The target is the UPF0102 protein CVU05_05575 from Bacteroidota: MNRNKITGDNGENMAIDYLKNKGYEIRFSNWRTGHLEVDIIAEKDGILCFIEVKTRHSDDGIYEEDVLSDQKKERLIEAAEIFIDEKNIKNEIRFDLIFIILQNRIQKIRHIEDAFTHDIL

The starting binder is an antibody Fv: VH: QVQLVQSGAEVKKPGSSVKVSCRASGGTFFISNTSWVRQAPGQGLEWMGGIFPAFDEAHYAQKFQGRVTITADASTSTAYMELSSLRSEDTAVYYCAREKPLFDGDEYIGLGILEYWGQGTLVTVSS VL: AIRMTQSPSSVSASVGDRVTITCRASQSVKIFFAWYQQKPGKAPKLLIYSANKLASGVPSRFSGSGSGTDFTLTISSLQPEDFATYYCQQASDTDDTFGPGTKVDIK

Backbone model:
Amino acid sequence: MNRNKITGDNGENMAIDYLKNKGYEIRFSNWRTGHLEVDIIAEKDGILCFIEVKTRHSDDGIYEEDVLSDQKKERLIEAAEIFIDEKNIKNEIRFDLIFIILQNRIQKIRHIEDAFTHDIL
Amino acid sequence: QVQLVQSGAEVKKPGSSVKVSCRASGGTFFISNTSWVRQAPGQGLEWMGGIFPAFDEAHYAQKFQGRVTITADASTSTAYMELSSLRSEDTAVYYCAREKPLFDGDEYIGLGILEYWGQGTLVTVSS
Amino acid sequence: AIRMTQSPSSVSASVGDRVTITCRASQSVKIFFAWYQQKPGKAPKLLIYSANKLASGVPSRFSGSGSGTDFTLTISSLQPEDFATYYCQQASDTDDTFGPGTKVDIK
Repeated sequence: MNRNKITGDNGENMAIDYLKNKGYEIRFSNWRTGHLEVDIIAEKDGILCFIEVKTRHSDDGIYEEDVLSDQKKERLIEAAEIFIDEKNIKNEIRFDLIFIILQNRIQKIRHIEDAFTHDIL
Repeated sequence: QVQLVQSGAEVKKPGSSVKVSCRASGGTFFISNTSWVRQAPGQGLEWMGGIFPAFDEAHYAQKFQGRVTITADASTSTAYMELSSLRSEDTAVYYCAREKPLFDGDEYIGLGILEYWGQGTLVTVSS
Repeated sequence: AIRMTQSPSSVSASVGDRVTITCRASQSVKIFFAWYQQKPGKAPKLLIYSANKLASGVPSRFSGSGSGTDFTLTISSLQPEDFATYYCQQASDTDDTFGPGTKVDIK
């Protein structure tokens, strides 16, 4: 028996569908520049969102323990600055975090809008 | 606006297997789980199992564990249910259904609340 | 697994009647509860989800209530198109369970 395979971006595919259901327009997924990467770049209501996706299995109450490190935040900010410059972006910018929790047959998505502060124009 | 179209009716002999397909159009495939529910003639609804398409992860009702295999093909937006070692009591209409996305506040919770249903596939197991 | 029962198993009613169907779960069910309508030869149709919320396109004469182990579907004024079988359903992290159904016939 051969199973049809889902790409290695399991959690990111769910996050993309969630964002579409919430009315976001997906601009890019797995966007890379040099050694930097952004999981999802999406837009809603004129706000351009740079989104990190984290997937967890059967693990209650650890969302706060998964807070992005200062180094990861700095990398995301740098990637966003490069994206903004390359695409001549004028939008308001936001950084989001999406948790995907898989627990038996239940799947949960927790979207933290504006997960950290930034200085980007 | 989600449509589910199932494969056609089948007549099977005891001891064989059947594989029913369920092709989805419209909506989003990866976030909505697909469930399989059967109904024997004159009987009620019986949940068989379902699948998380994003992770190709299937879950089965205990009654069917070991006899049912549920799979999905994201490239064709199609789910499959295969039931083996068929018996006359497996004669039923087999439905696929798409789960309704639910939110608890801003948190999405995928559950087995079945919003969209396929047309059903009659499987007859001759005795 | 949670067992579900429904009362009555069938009811004969006239157009315009108020019809009440109850569902009882063997264990407490929170908001993971739904009602379905099924007409002969057709797939089930979602009527009520989260115990008391109407699905899209469902007439307001349908209502749901209840929590814990006891749930009720009410049709406030039965219409000709409401003659069908009605199923309750609970969904949990391990499986789904449907009630045995309640057939509503025209008197």

Binder residues are marked HC (heavy chain) or LC (light chain) and numbered sequentially along each; unmarked residues are the target's. The site joins a helix bearing Met14, Asp17 and Tyr18 to a strand pair linked by Asn104 and Arg105. HC CDR1 rests on the helix, HC CDR3 pairs backbone to backbone with Gln107 and Ile109, and both chains surround Arg105.

All structures and effects on binding here are computed estimates, not measurements. Each step mutates the baseline, the best design so far.

## Step 1: HC 30 and 53

The HC F30N, HC P53A variant is predicted to underperform the baseline. HC Phe30 lies against Asn13 and Asp17, while HC Pro53 has no consistent contact, though a proline may stiffen its loop. The variant cannot be placed reliably, so neither mutation can be singled out.

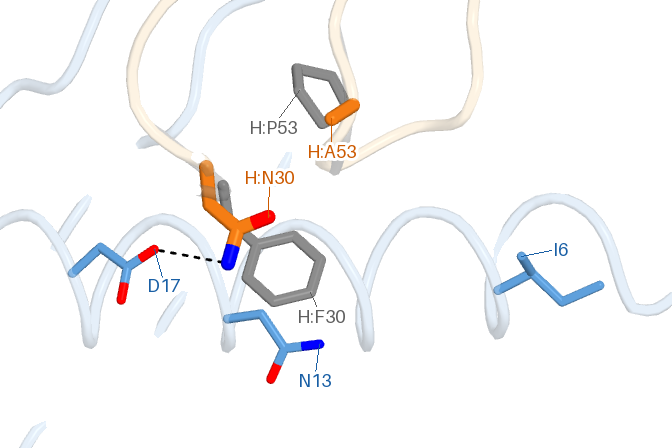
HC F30N and HC P53A near Asn13 and Asp17, with old side chains gray, new ones orange and target residues blue. In every panel, a dashed line is a polar contact in that particular model; a bond that most other predictions lack is treated as absent in the text.

## Step 2: HC 112

In this model, HC G112R appears to weaken binding. The glycine grazes Arg105, and its replacement gives no dependable complex. A bulky cation here may crowd the loop or repel Arg105.

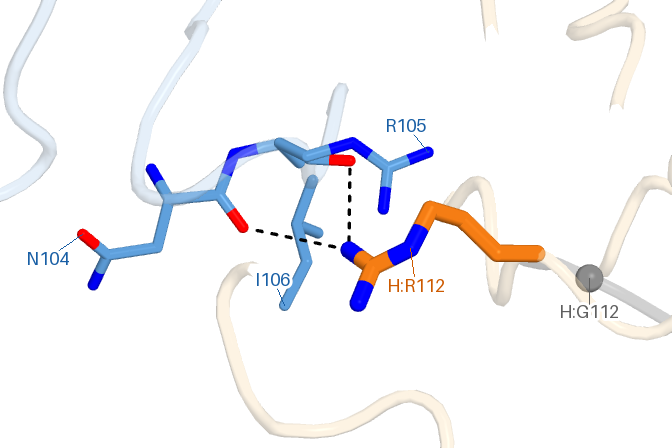
HC G112R beside Asn104, Arg105 and Ile106.

## Step 3: HC 31, LC 92 and 93

Consider HC I31L with LC S92G and LC D93G, which greatly worsen predicted binding. HC Ile31 touches Asp17, Tyr18 and Ile109, and both LC residues hydrogen-bond to Arg105 through their backbones. No clear pose emerges; perhaps adjacent glycines make LC CDR3 too flexible.

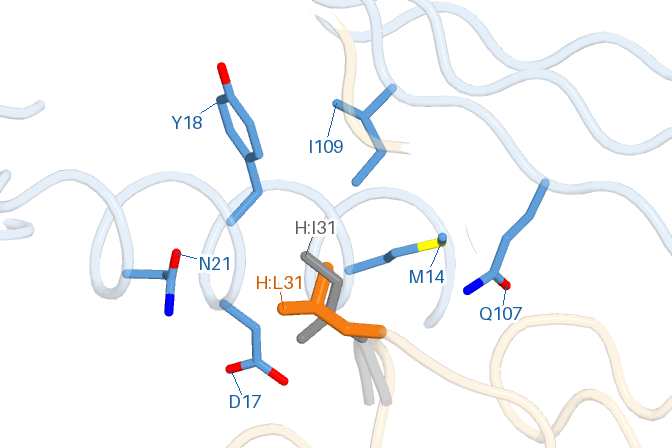
HC I31L among Asp17, Tyr18, Gln107 and Ile109.

## Step 4: HC 30, 31 and 110

The variant with HC F30N, HC I31L and HC G110H outperforms the baseline in modelled binding. HC Asn30 gives up the phenylalanine's contacts, while HC Leu31 settles against Asn13, Met14 and Asp17. HC His110 keeps the backbone bond to Gln107 and adds packing there and on Met14.

Fuller burial of the hydrophobic Met14 may explain the gain. All three mutations are carried forward, including two that earlier lost in other company.

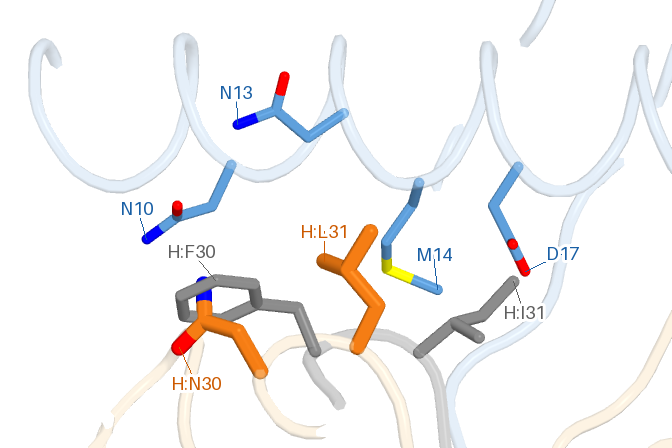
HC I31L and HC F30N near Asn13, Met14 and Asp17, with the old binder laid onto the new pose.

## Step 5: HC 107, 108 and 110

HC E107L, HC Y108L and the reversion HC H110G appear to strengthen computed binding. HC Leu107 exchanges a salt bridge with Arg110 for the former role of HC Tyr108, covering Tyr18 and Ile109 and pairing with the Ile109 backbone. HC Leu108 meets Lys108, and the backbone bond of HC 110 moves from Gln107 to Arg105.

The loop seems to slip by one residue, seating an aliphatic side chain on a hydrophobic patch. All three mutations join the baseline.

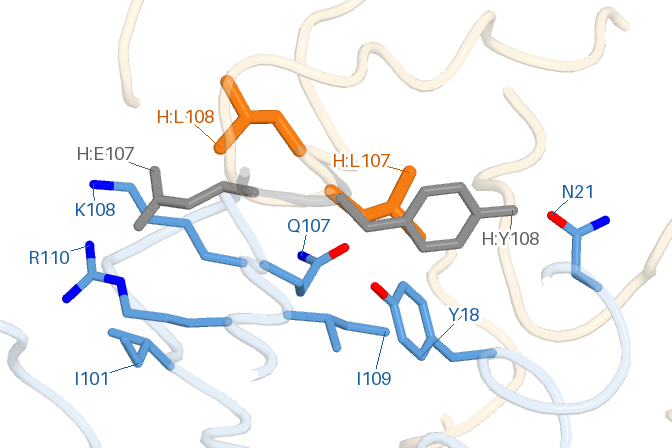
HC E107L and HC Y108L with Tyr18, Lys108, Ile109 and Arg110.

## Step 6: HC 52 and LC 93

Take HC F52W with LC D93T, a pair that worsens predicted binding. The larger ring keeps Gln107 but leaves Met14 for Met1 and Arg105, and HC Phe55 loses Gly11 and Ile100. LC Thr93 gains a backbone bond to Arg105 as LC Ser92 loses one. Disturbed hydrophobic packing is a plausible cost.

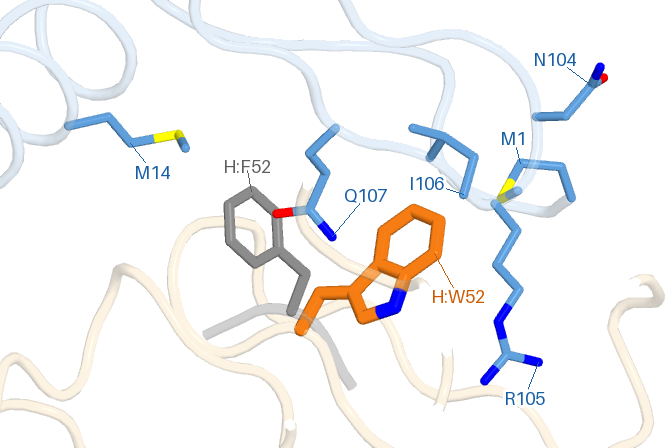
HC F52W with Met1, Met14, Arg105 and Gln107.

## Step 7: HC 52 and LC 30

The HC F52W, LC K30S variant falls far below the baseline in modelled binding, and its placement is uncertain. HC Phe52 contacts Met14 and Gln107, whereas LC Lys30 has no lasting partner. Suspicion falls on the tryptophan's bulk, though it is not tested alone.

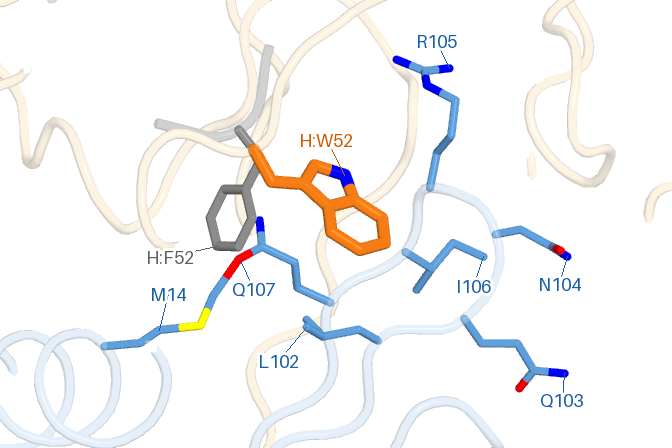
HC F52W near Met14, Leu102 and Gln107.

## Step 8: LC 93

In this model, LC D93T alone appears to weaken binding greatly. The aspartate brushes Asn104 and Arg105, the threonine only Arg105, and HC Phe55 again loses Gly11. Such small changes hardly explain the drop, although a negative charge near Arg105 may matter even without a salt bridge.

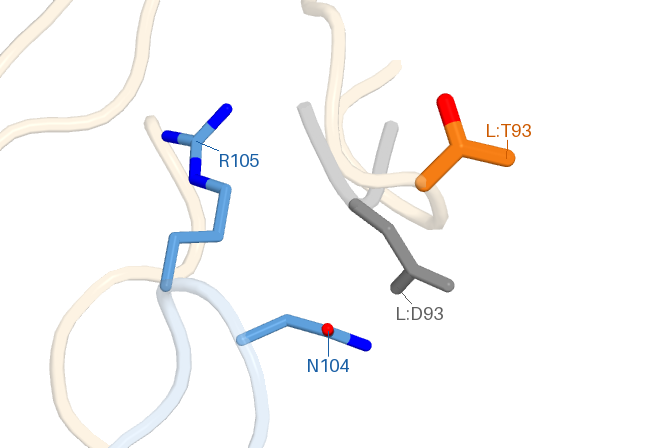
LC D93T beside Asn104 and Arg105.

## Step 9: HC 57 and LC 92

Consider HC E57F with LC S92A, which lower expected affinity. HC Phe57 reaches Leu102, where the glutamate had no stable contact. LC Ala92 loses the backbone bond to Arg105, though LC Asp93 gains one. The added packing may not repay the disturbance to LC CDR3.

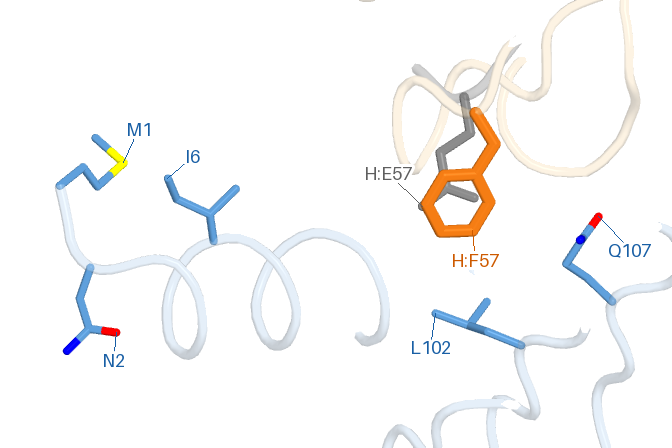
HC E57F with Ile6, Leu102 and Gln107.

## Step 10: HC 57 and 99

The HC E57I, HC E99D variant is predicted to bind better than the baseline, and replaces it. HC Ile57 only skims Leu102, the shorter HC Asp99 loses the salt bridge to Arg105, and HC His59 gains a hydrogen bond to the Asn104 backbone. Removing a charge near Leu102 may help, but the contacts give no clear explanation.

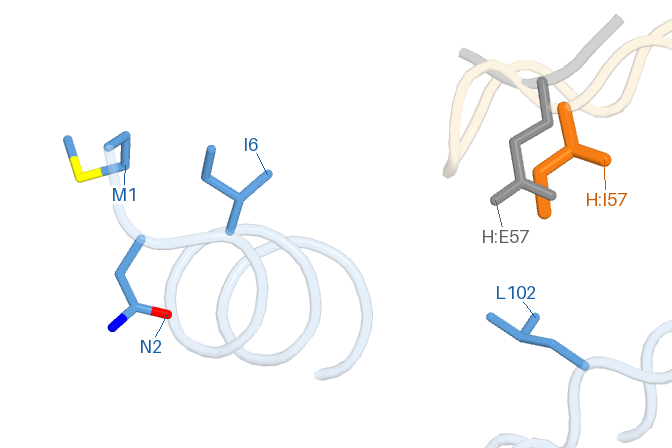
HC E57I near Ile6 and Leu102.

## Step 11: HC 28 and 109

HC T28S with HC I109H appears to leave modelled binding much weaker. HC Ser28 loses the threonine's contact with Asp17 and hydrogen bond to Asn21, and HC Leu31 also leaves Asp17. HC His109 retains the backbone pairing with Gln107 and adds packing there and on Met14, apparently too little to offset a looser hold on the helix.

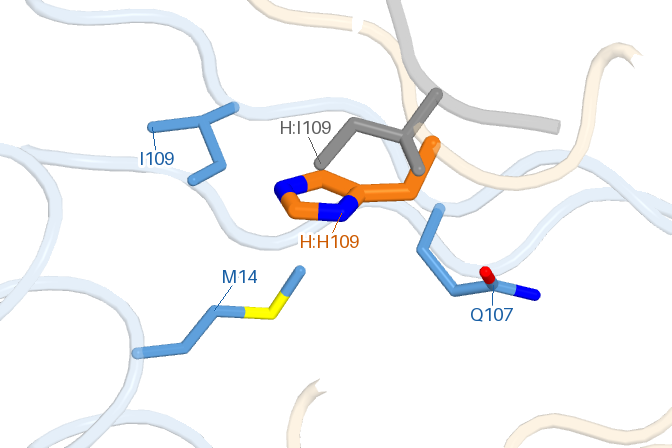
HC I109H with target Met14, Gln107 and Ile109.

## Step 12: LC 94

Take LC T94S, which leaves predicted binding about the same and is not kept. The threonine only grazes Arg105 and the serine has no regular contact, so the methyl group seems to contribute little here.

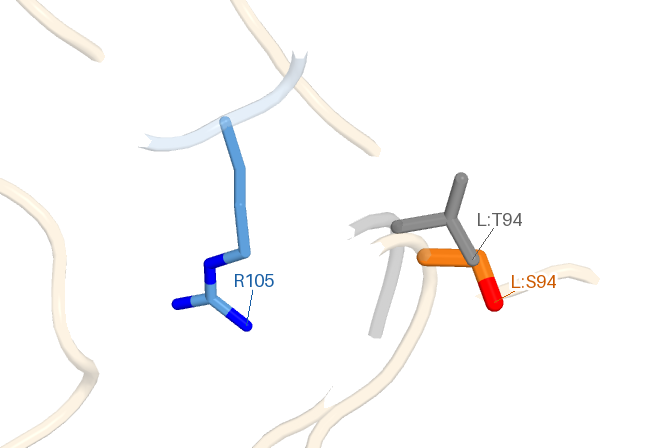
LC T94S beside Arg105.

## Step 13: HC 28 and 31, LC 94

The variant with HC T28H, HC L31V and LC T94W greatly underperforms the baseline in computed binding. HC Thr28 and HC Leu31 together hold Met14, Asp17 and Asn21. Valine shortens that reach, while histidine and tryptophan add bulk, but without a trustworthy pose the cause stays open.

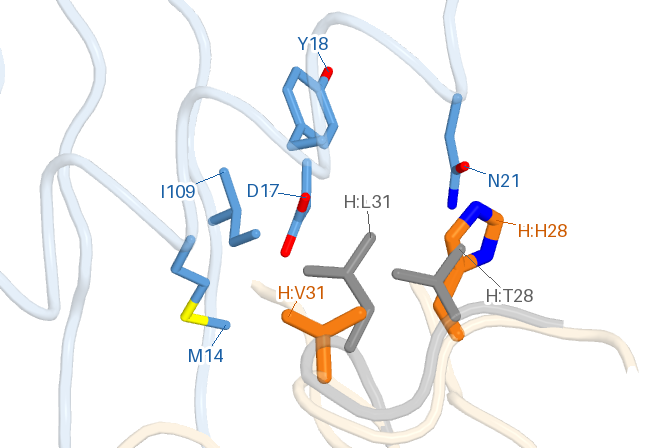
HC L31V and HC T28H near Met14, Asp17 and Asn21, with the variant laid onto the earlier design's pose.

## Step 14: HC 52

In this model, HC F52K appears to improve binding, and it enters the baseline. Lysine gives up Met14, keeps Gln107 and hydrogen-bonds to the Asn104 backbone. HC Asn33 gains hydrogen bonds to Gln107 and the Arg105 backbone, and HC Asn30 one to Asp17, although bonds to Asn10 and Asn21 lapse. A slender, flexible donor probably suits this polar turn better than a ring.

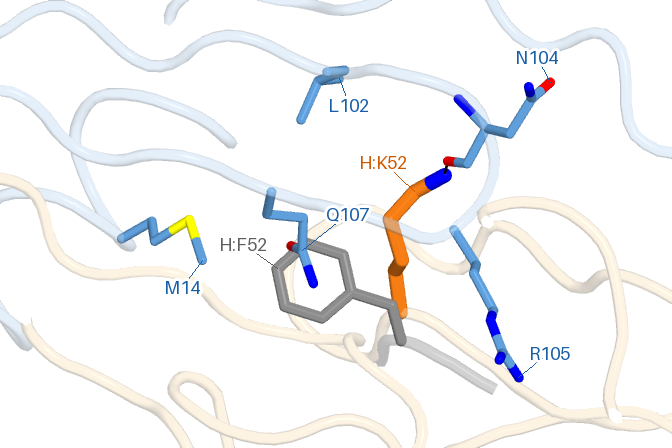
HC F52K with Met14, Asn104, Arg105 and Gln107.

## Step 15: HC 32, LC 52 and 96

Consider HC S32A, LC N52S and LC D96L, which leave expected affinity essentially unchanged and are not retained. The first two positions have no persistent contact. LC Leu96 replaces a salt bridge to Arg105 with packing, and nearby hydrogen bonds rearrange, so gains and losses may cancel.

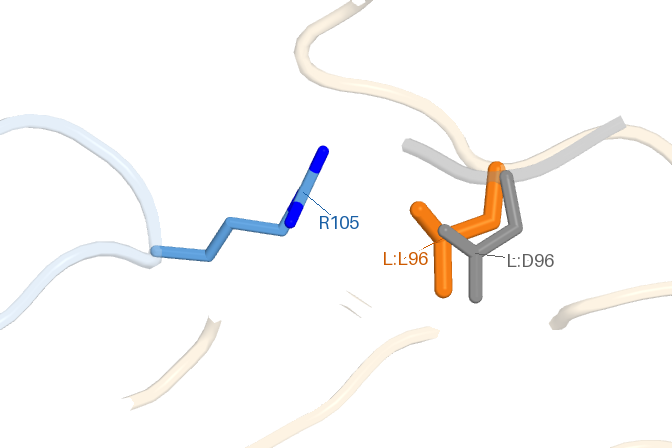
LC D96L against Arg105.

## Step 16: HC 52, LC 92 and 94

The HC K52W, LC S92G, LC T94S variant is predicted to bind far worse than the baseline. Tryptophan touches Met14 and Leu102 but forfeits the Asn104 bond, and HC Asn33 loses both its hydrogen bonds. A backbone bond to Arg105 passes from LC 92 to LC 94. The broken polar network may outweigh the added packing.

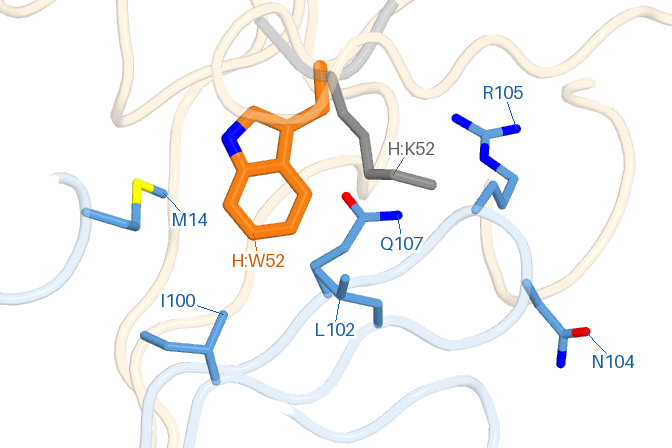
HC K52W with Met14, Leu102, Asn104 and Gln107.

## The resulting design

The best design comes from step 14, with predicted binding far better than at the start: VH: QVQLVQSGAEVKKPGSSVKVSCRASGGTFNLSNTSWVRQAPGQGLEWMGGIKPAFDIAHYAQKFQGRVTITADASTSTAYMELSSLRSEDTAVYYCARDKPLFDGDLLIGLGILEYWGQGTLVTVSS VL: AIRMTQSPSSVSASVGDRVTITCRASQSVKIFFAWYQQKPGKAPKLLIYSANKLASGVPSRFSGSGSGTDFTLTISSLQPEDFATYYCQQASDTDDTFGPGTKVDIK

Its interface is modelled with confidence, and its mutations all lie in HC: F30N, I31L, F52K, E57I, E99D, E107L and Y108L.

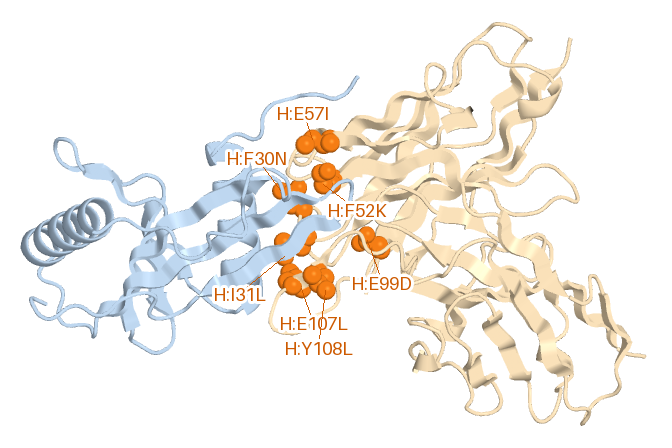
The final complex, with the target pale blue, the binder pale orange and side chains that differ from the start as orange spheres.

On the helix and adjoining strands, the predictions favor hydrophobic cover: HC Leu31 over Met14 and Tyr18, HC Phe55 against Met14, Ile100 and Leu102, and HC Leu107 on Tyr18 and Ile109. The small polar HC Thr28 and HC Asn30 meet Asp17, while the HC CDR3 backbone pairs with Gln107 and Ile109.

Around the Asn104–Arg105 turn, they favor hydrogen-bonding partners, namely HC Lys52, HC Asn33 and HC His59, along with an LC CDR3 that keeps LC Ser92 and the acidic LC Asp93. Individual salt bridges to Arg105 seem more negotiable.

They disfavor arginine at HC 112 and threonine at LC 93, each tested alone. Tryptophan at HC 52 and replacements of HC Thr28 or LC Ser92 also look best avoided, though that evidence comes only from combined mutations.